Substitutions in a minibinder against ribosomal RNA large subunit methyltransferase H

The target is ribosomal RNA large subunit methyltransferase H from the Patescibacteria group, or possibly one domain of it: MLDVTILAVGKIKEKYFAEAISEYAKRLKPYASLKFVELGSIAFKEFSREKAKNDEGKKITSYLDRNGDKYAIILDERGINFSSQKFSKYLQELNKPIVFVVGGAVGLSKEVLERADYIMTLSSFTLPHELARLVLVEQIYRAVAIASNKTYHY

The starting design is a minibinder of 68 residues: GRLYYVSFYDKEDEARVYYYFSDDDETLPQSAEAAEELLRRVEASGADSITAQIFKDLLRRRIAEARQ

This is the structural model for those sequences.
Amino acid sequence: MLDVTILAVGKIKEKYFAEAISEYAKRLKPYASLKFVELGSIAFKEFSREKAKNDEGKKITSYLDRNGDKYAIILDERGINFSSQKFSKYLQELNKPIVFVVGGAVGLSKEVLERADYIMTLSSFTLPHELARLVLVEQIYRAVAIASNKTYHY
Amino acid sequence: GRLYYVSFYDKEDEARVYYYFSDDDETLPQSAEAAEELLRRVEASGADSITAQIFKDLLRRRIAEARQ
Repeated sequence: MLDVTILAVGKIKEKYFAEAISEYAKRLKPYASLKFVELGSIAFKEFSREKAKNDEGKKITSYLDRNGDKYAIILDERGINFSSQKFSKYLQELNKPIVFVVGGAVGLSKEVLERADYIMTLSSFTLPHELARLVLVEQIYRAVAIASNKTYHY
Repeated sequence: GRLYYVSFYDKEDEARVYYYFSDDDETLPQSAEAAEELLRRVEASGADSITAQIFKDLLRRRIAEARQ
């Protein structure tokens, strides 16, 4: 059984994203322990995107350090792109607790990227962070479905 | 098993935590130590919804079972 944490910055604002994420999370229950951890985003009160990115980055790395037994997969556009089949194989072979990191609107700091055990991307397209979170949960579900029943993937 | 949803604010991680759980799945912490830590965080959050009470009761049961 997979042990997965989705660490994300900022809350889901749109109900349709929250409902879709909830549906895939429920479908995942027979196959995975799934926990969502939602860090507060940094407001642009100081009018500096770079400072907000760094401050959010410190929250992320602090979490990862307290949970150092977990394998940290960072979502970033510069990461490795998987097919669904390769992603399923990759997850099956890890055999350890996983934390996926999804950044907020300001993106991920250099410190977070340097802390990663692995950097992956969901798409060559830039995705809004709420949509990225939904796509990630759906792809995790697809990966366990592939592992459990090869006939699902035609 | 019936599926439930719980959310609470974890003061130590300064983060909102969400779980989807059931009373017959193995996704909850299996060790007494891990279950005790999670229970402490949920209690400290002040979460008191019906599903939060169910979640805490399942954690208490897991702790008792792990110590047998």

The site combines a target strand, running from A32 to L39, with a helix that carries S22, A25, K26 and K29. The binder's second strand pairs with the target strand through backbone hydrogen bonds, from binder R16 to target E38 and from binder Y18 to target F36. Binder V17 and Y19 rest against target K35. At one end of the pairing, binder D13 reaches target Y63 and R66. At the other, binder D25 forms a salt bridge with target K29, and binder T27 hydrogen-bonds to the same lysine.

All structures and effects here are computed rather than measured, and each effect reflects how a structure prediction model rates the interface. Every round begins from the running best and is judged against it.

Round 1. The substitution D13W puts a large aromatic side chain in a binder loop, where the aspartate lies against target Y63 and forms a salt bridge with R66. The change is predicted to be harmful, and the starting design remains the running best. The variant cannot be placed reliably on the target, so its contacts are unknown. Either the lost charge or the added bulk could be responsible.

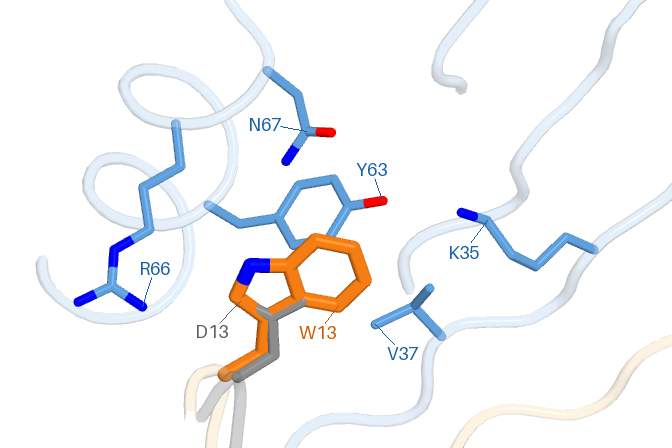
D13W near target Y63, R66 and N67, with the old side chain in gray, the new one in orange and target residues in blue. The close-ups each come from a single predicted structure, whose polar contacts are dashed; a bond that most other predictions lack is treated as absent in the text.

Round 2. S22Q lengthens a polar side chain on the binder's second strand, where the serine only grazes target K29. This is predicted to be helpful, and the variant becomes the running best. The glutamine also makes only marginal contact with K29, while binder L3 loses its contact with that lysine. These contacts do not explain the gain.

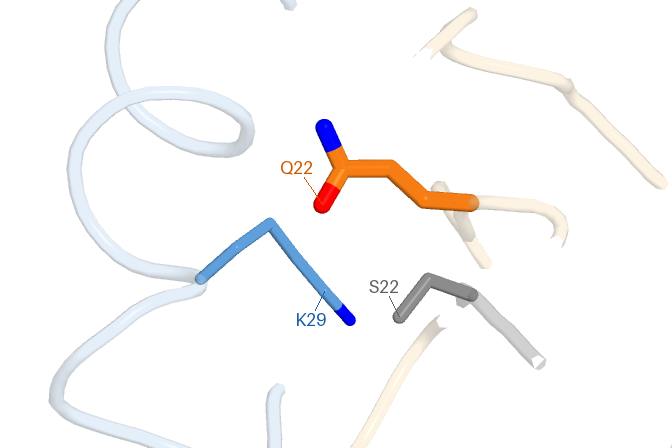
The binder substitution S22Q beside target K29.

Round 3. A15G removes a methyl group from the second strand, at a position in light contact with target V37, E38 and L39. The predicted effect is harmful, so alanine stays. Glycine no longer reaches V37, and binder D13 trades its salt bridge with target R66 for one with K35. Binder R41 also comes near the like charge of K35, while binder L3 gains contact with target S22. Glycine's flexibility may loosen the strand and allow these shifts.

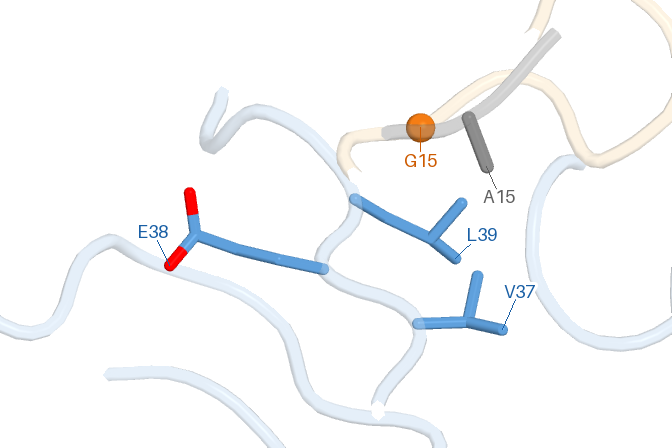
A15G with target V37, E38 and L39.

Round 4. Two substitutions are made together, L3F on the first strand and Y20P on the second. The leucine touches target K26, and the tyrosine lies against target S22, A25 and F36, with a backbone hydrogen bond to K29. The pair is predicted to be helpful and is carried forward. F3 spans target A25, K26 and K29, while P20 keeps the hydrogen bond and contacts L34 and F36. Binder Y5 now meets target S22 and F36, perhaps using room vacated by the old tyrosine. Broader coverage of the helix is a plausible reason for the gain, but neither substitution can be credited alone.

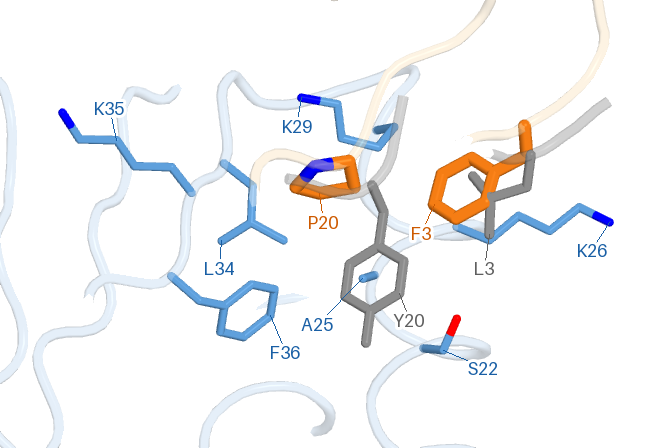
L3F and Y20P among target S22, A25, K26, K29, L34 and F36.

Round 5. F3S exchanges the ring lying across target A25, K26 and K29 for a small hydroxyl side chain. It is predicted to be very harmful, and F3 is retained. Serine hydrogen-bonds to K29 but gives up the ring's packing. Binder Y5 also loses target F36, and binder P20 loses its backbone bond to K29. A polar contact apparently cannot replace a broad surface against alanine and the hydrocarbon parts of the lysines.

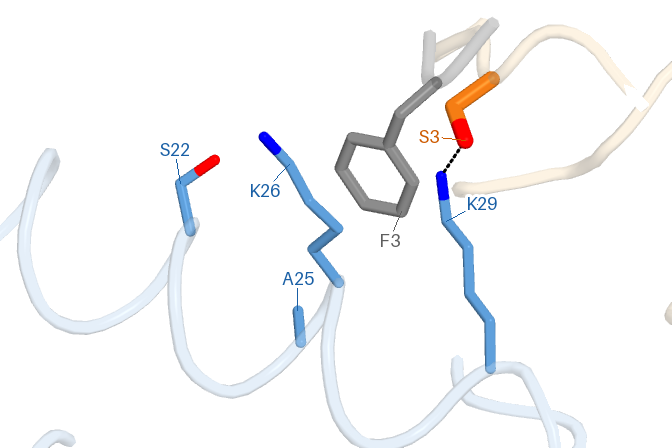
F3S facing target A25, K26 and K29.

Round 6. F3D places a negative charge where the same ring meets target A25 and the positively charged K26 and K29. The prediction is again strongly harmful, leaving the running best unchanged. Aspartate forms a salt bridge with K29, and the backbone bond to that lysine passes from binder P20 to F21. Binder Y5 loses both target S22 and F36. Despite its charge, this patch seems to favor nonpolar coverage from position 3.

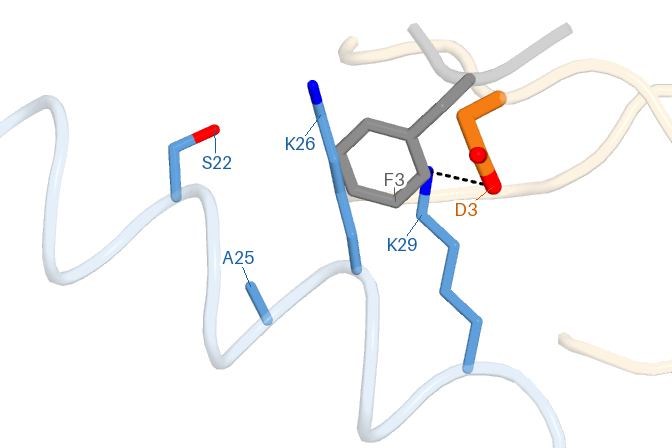
F3D with target S22, A25, K26 and K29.

Round 7. E37D shortens an acidic side chain in the binder's first helix that has no consistent contact with the target. The substitution is predicted to be harmless, with essentially no change, and is not adopted. The aspartate makes no lasting contact either, so keeping the charge away from the interface probably disturbs little.

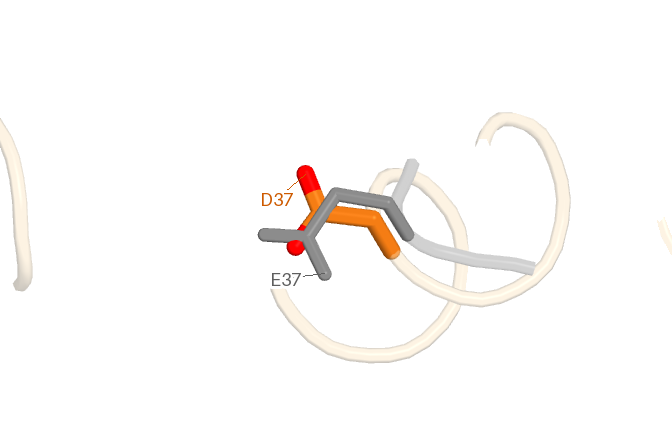
E37D, with no target residue close enough to be drawn.

Round 8. F8Y adds a hydroxyl group to a first-strand ring that does not steadily engage the target. The addition is predicted to be helpful, and Y8 joins the running best. Tyrosine gains no stable target contact, so the interface offers no explanation. An effect on the binder's own fold is possible.

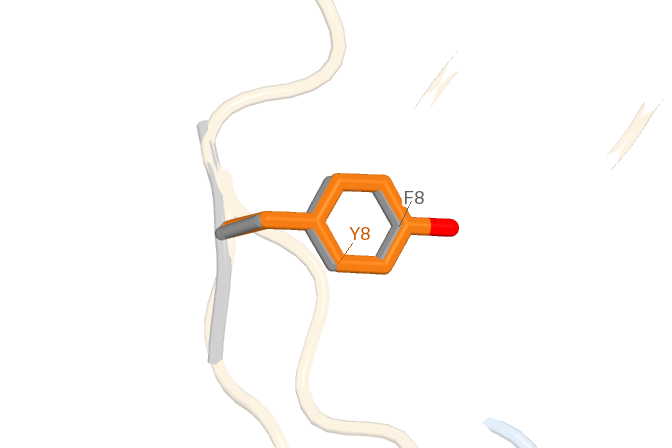
F8Y, with no target residue within drawing distance.

Round 9. F3S is combined with R16T. The phenylalanine covers target A25, K26 and K29, and the second-strand arginine pairs through its backbone with target E38. Together they are predicted to be very harmful, and neither is kept. T16 preserves the backbone pairing, while S3 touches and hydrogen-bonds to K29 alone. That lysine gains a bond to the backbone of binder F21 but loses its polar links to binder D25 and T27. Binder D13 also loses a hydrogen bond that it makes to target N67 in the running best. Round 5 suggests that F3S could account for the damage, leaving the effect of R16T unresolved.

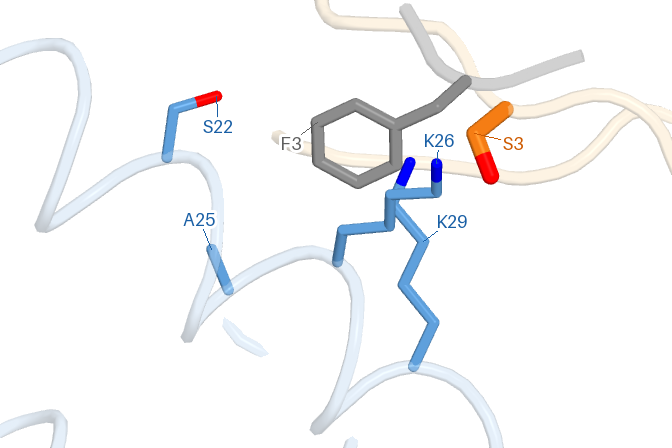
F3S beside target S22, A25, K26 and K29.

Round 10. F21D replaces a second-strand aromatic residue, which only brushes target K29, with an acid. A large harmful effect is predicted, and the variant is set aside. It has no dependable placement on the target. Since F21 contributes so little direct contact, it may instead support the binder's fold, a role for which a charged residue with low strand propensity is poorly suited.

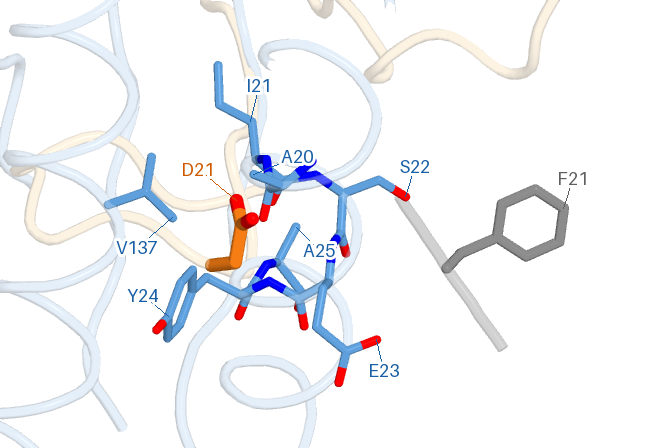
The F21D variant laid onto the earlier design's pose, near target I21, S22, Y24 and A25.

Round 11. Q30K introduces a positive charge at a binder loop position with no persistent target contact. It is predicted to be helpful and gives a new running best. The lysine likewise finds no steady partner on the target, so the contacts leave this gain unexplained.

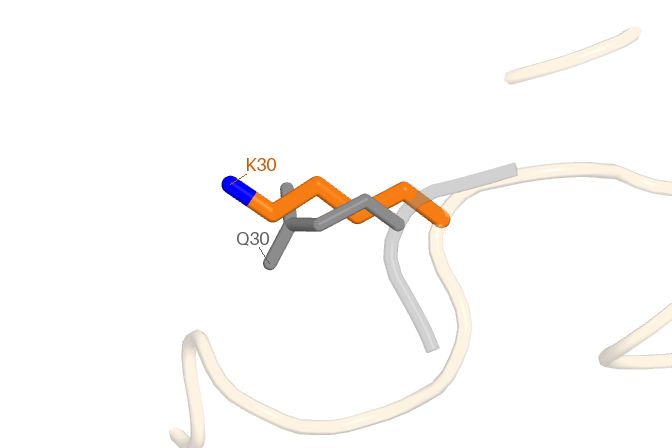
Q30K, with no target residue near enough to show.

Round 12. F3Q sets a flexible amide side chain in place of the ring against target A25, K26 and K29. This substitution is predicted to be harmful, so phenylalanine stays. Glutamine keeps only the K26 contact. Binder Y5 gains a hydrogen bond to target S22, but both Y5 and Y18 lose their packing against target F36. The penalty is milder than those of serine and aspartate, possibly because the longer chain preserves some coverage of the helix.

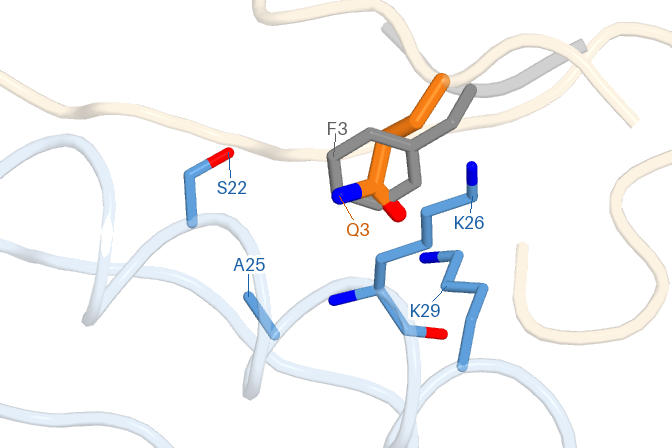
F3Q opposite target A25, K26 and K29.

Round 13. Y18R and F21V alter the second strand together. The tyrosine pairs with the backbone of target F36 and rests against F36 and E38, whereas the phenylalanine just skims K29. The combination is predicted to be harmful and is dropped. R18 keeps the backbone bond but loses the packing, and it forms no salt bridge with E38. V21 still skims K29, binder Q22 and T27 cease to lie against that lysine, and binder Y5 gains a hydrogen bond to target S22. Loss of either aromatic ring could underlie the result.

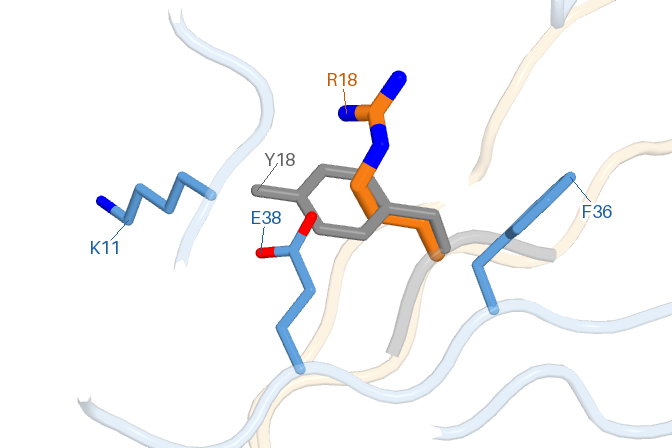
Y18R with target K11, F36 and E38.

Round 14. D13S shortens and neutralizes the loop aspartate, which in the running best touches target Y63 and hydrogen-bonds to N67. The change is predicted to be severely harmful, and D13 is retained. No trustworthy bound arrangement emerges for the variant. Serine may be too short to hold this end of the interface, although there are no contacts to confirm it.

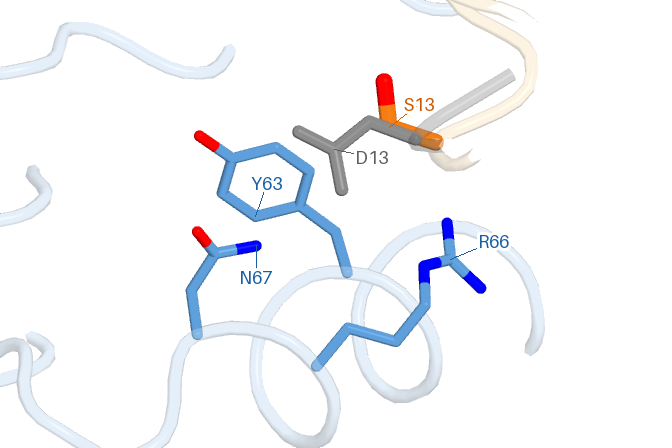
D13S near target Y63, R66 and N67.

Round 15. D13F offers a nonpolar ring in place of the aspartate that meets target Y63 and N67. The predicted outcome is harmful, and the running best stands. F13 lies against Y63 and R66, binder E12 gains a salt bridge with R66, and binder A15 settles against target L39. These additions apparently fail to make up for the aspartate's charge or its hydrogen bond to N67.

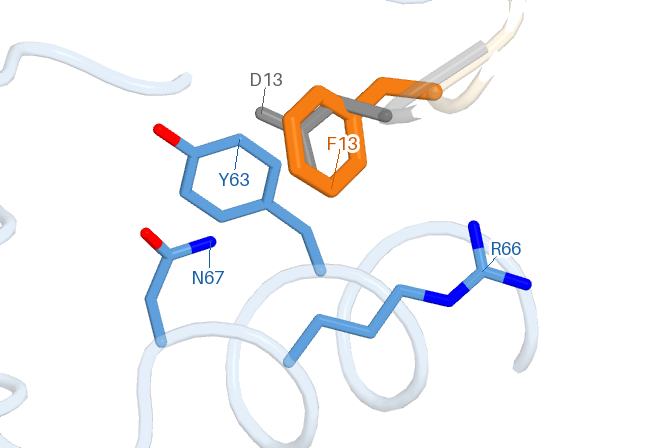
D13F beside target Y63, R66 and N67.

Round 16. D13A trims the same residue, with its contacts to target Y63 and N67, to a methyl side chain. This is predicted to be very harmful and is not carried forward. Alanine still touches Y63 but loses the bond to N67. Taken together, the variants suggest that the carboxylate matters here and that an aromatic surface compensates only partly at best.

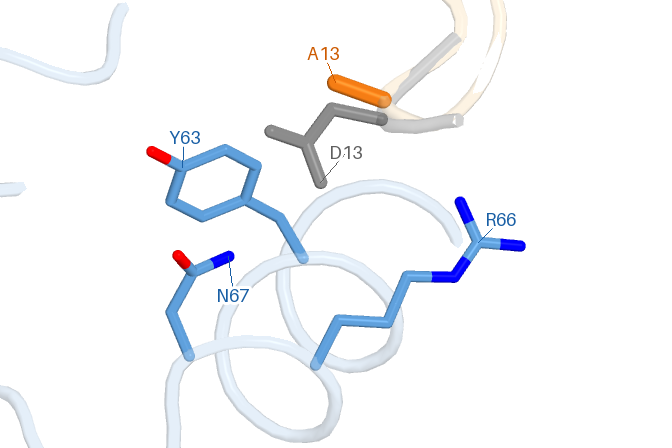
D13A with target Y63, R66 and N67.

The overall best design comes from round 11 and carries L3F, F8Y, Y20P, S22Q and Q30K: GRFYYVSYYDKEDEARVYYPFQDDDETLPKSAEAAEELLRRVEASGADSITAQIFKDLLRRRIAEARQ

Its interface is modelled with confidence and is predicted to be far better than that of the starting design.

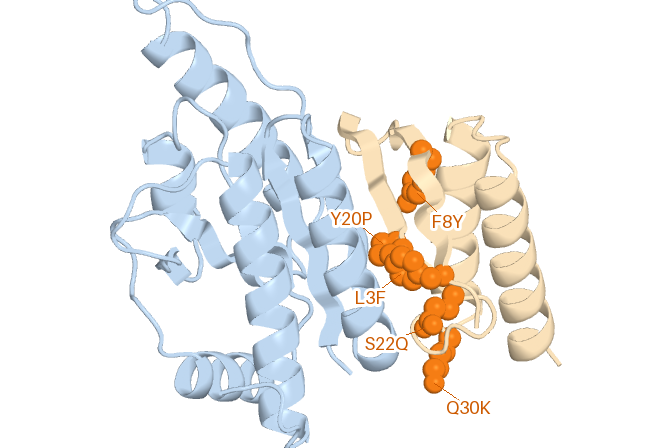
The whole final complex, with the target in pale blue, the binder in pale orange and the side chains that differ from the start as orange spheres.

Against this target, the predictions favor a binder strand that pairs with the backbone of target F36 and E38, supported by side chains at both ends. Binder position 3 does best with a large nonpolar side chain, here phenylalanine, across target A25, K26 and K29. Binder Y5, Y18 and P20 gather around target F36, although their separate contributions are untested. At position 13, aspartate beside target Y63 and N67 is preferred to every alternative tried. Target K29 finds its polar partners in binder D25, T27 and the backbone of P20.

The predictions also favor binder Y8, Q22 and K30, for reasons the contacts do not reveal. They argue against polar or acidic replacements at position 3, small or aromatic replacements at position 13, glycine at position 15, aspartate at position 21, and removing the rings at positions 18 and 21 together.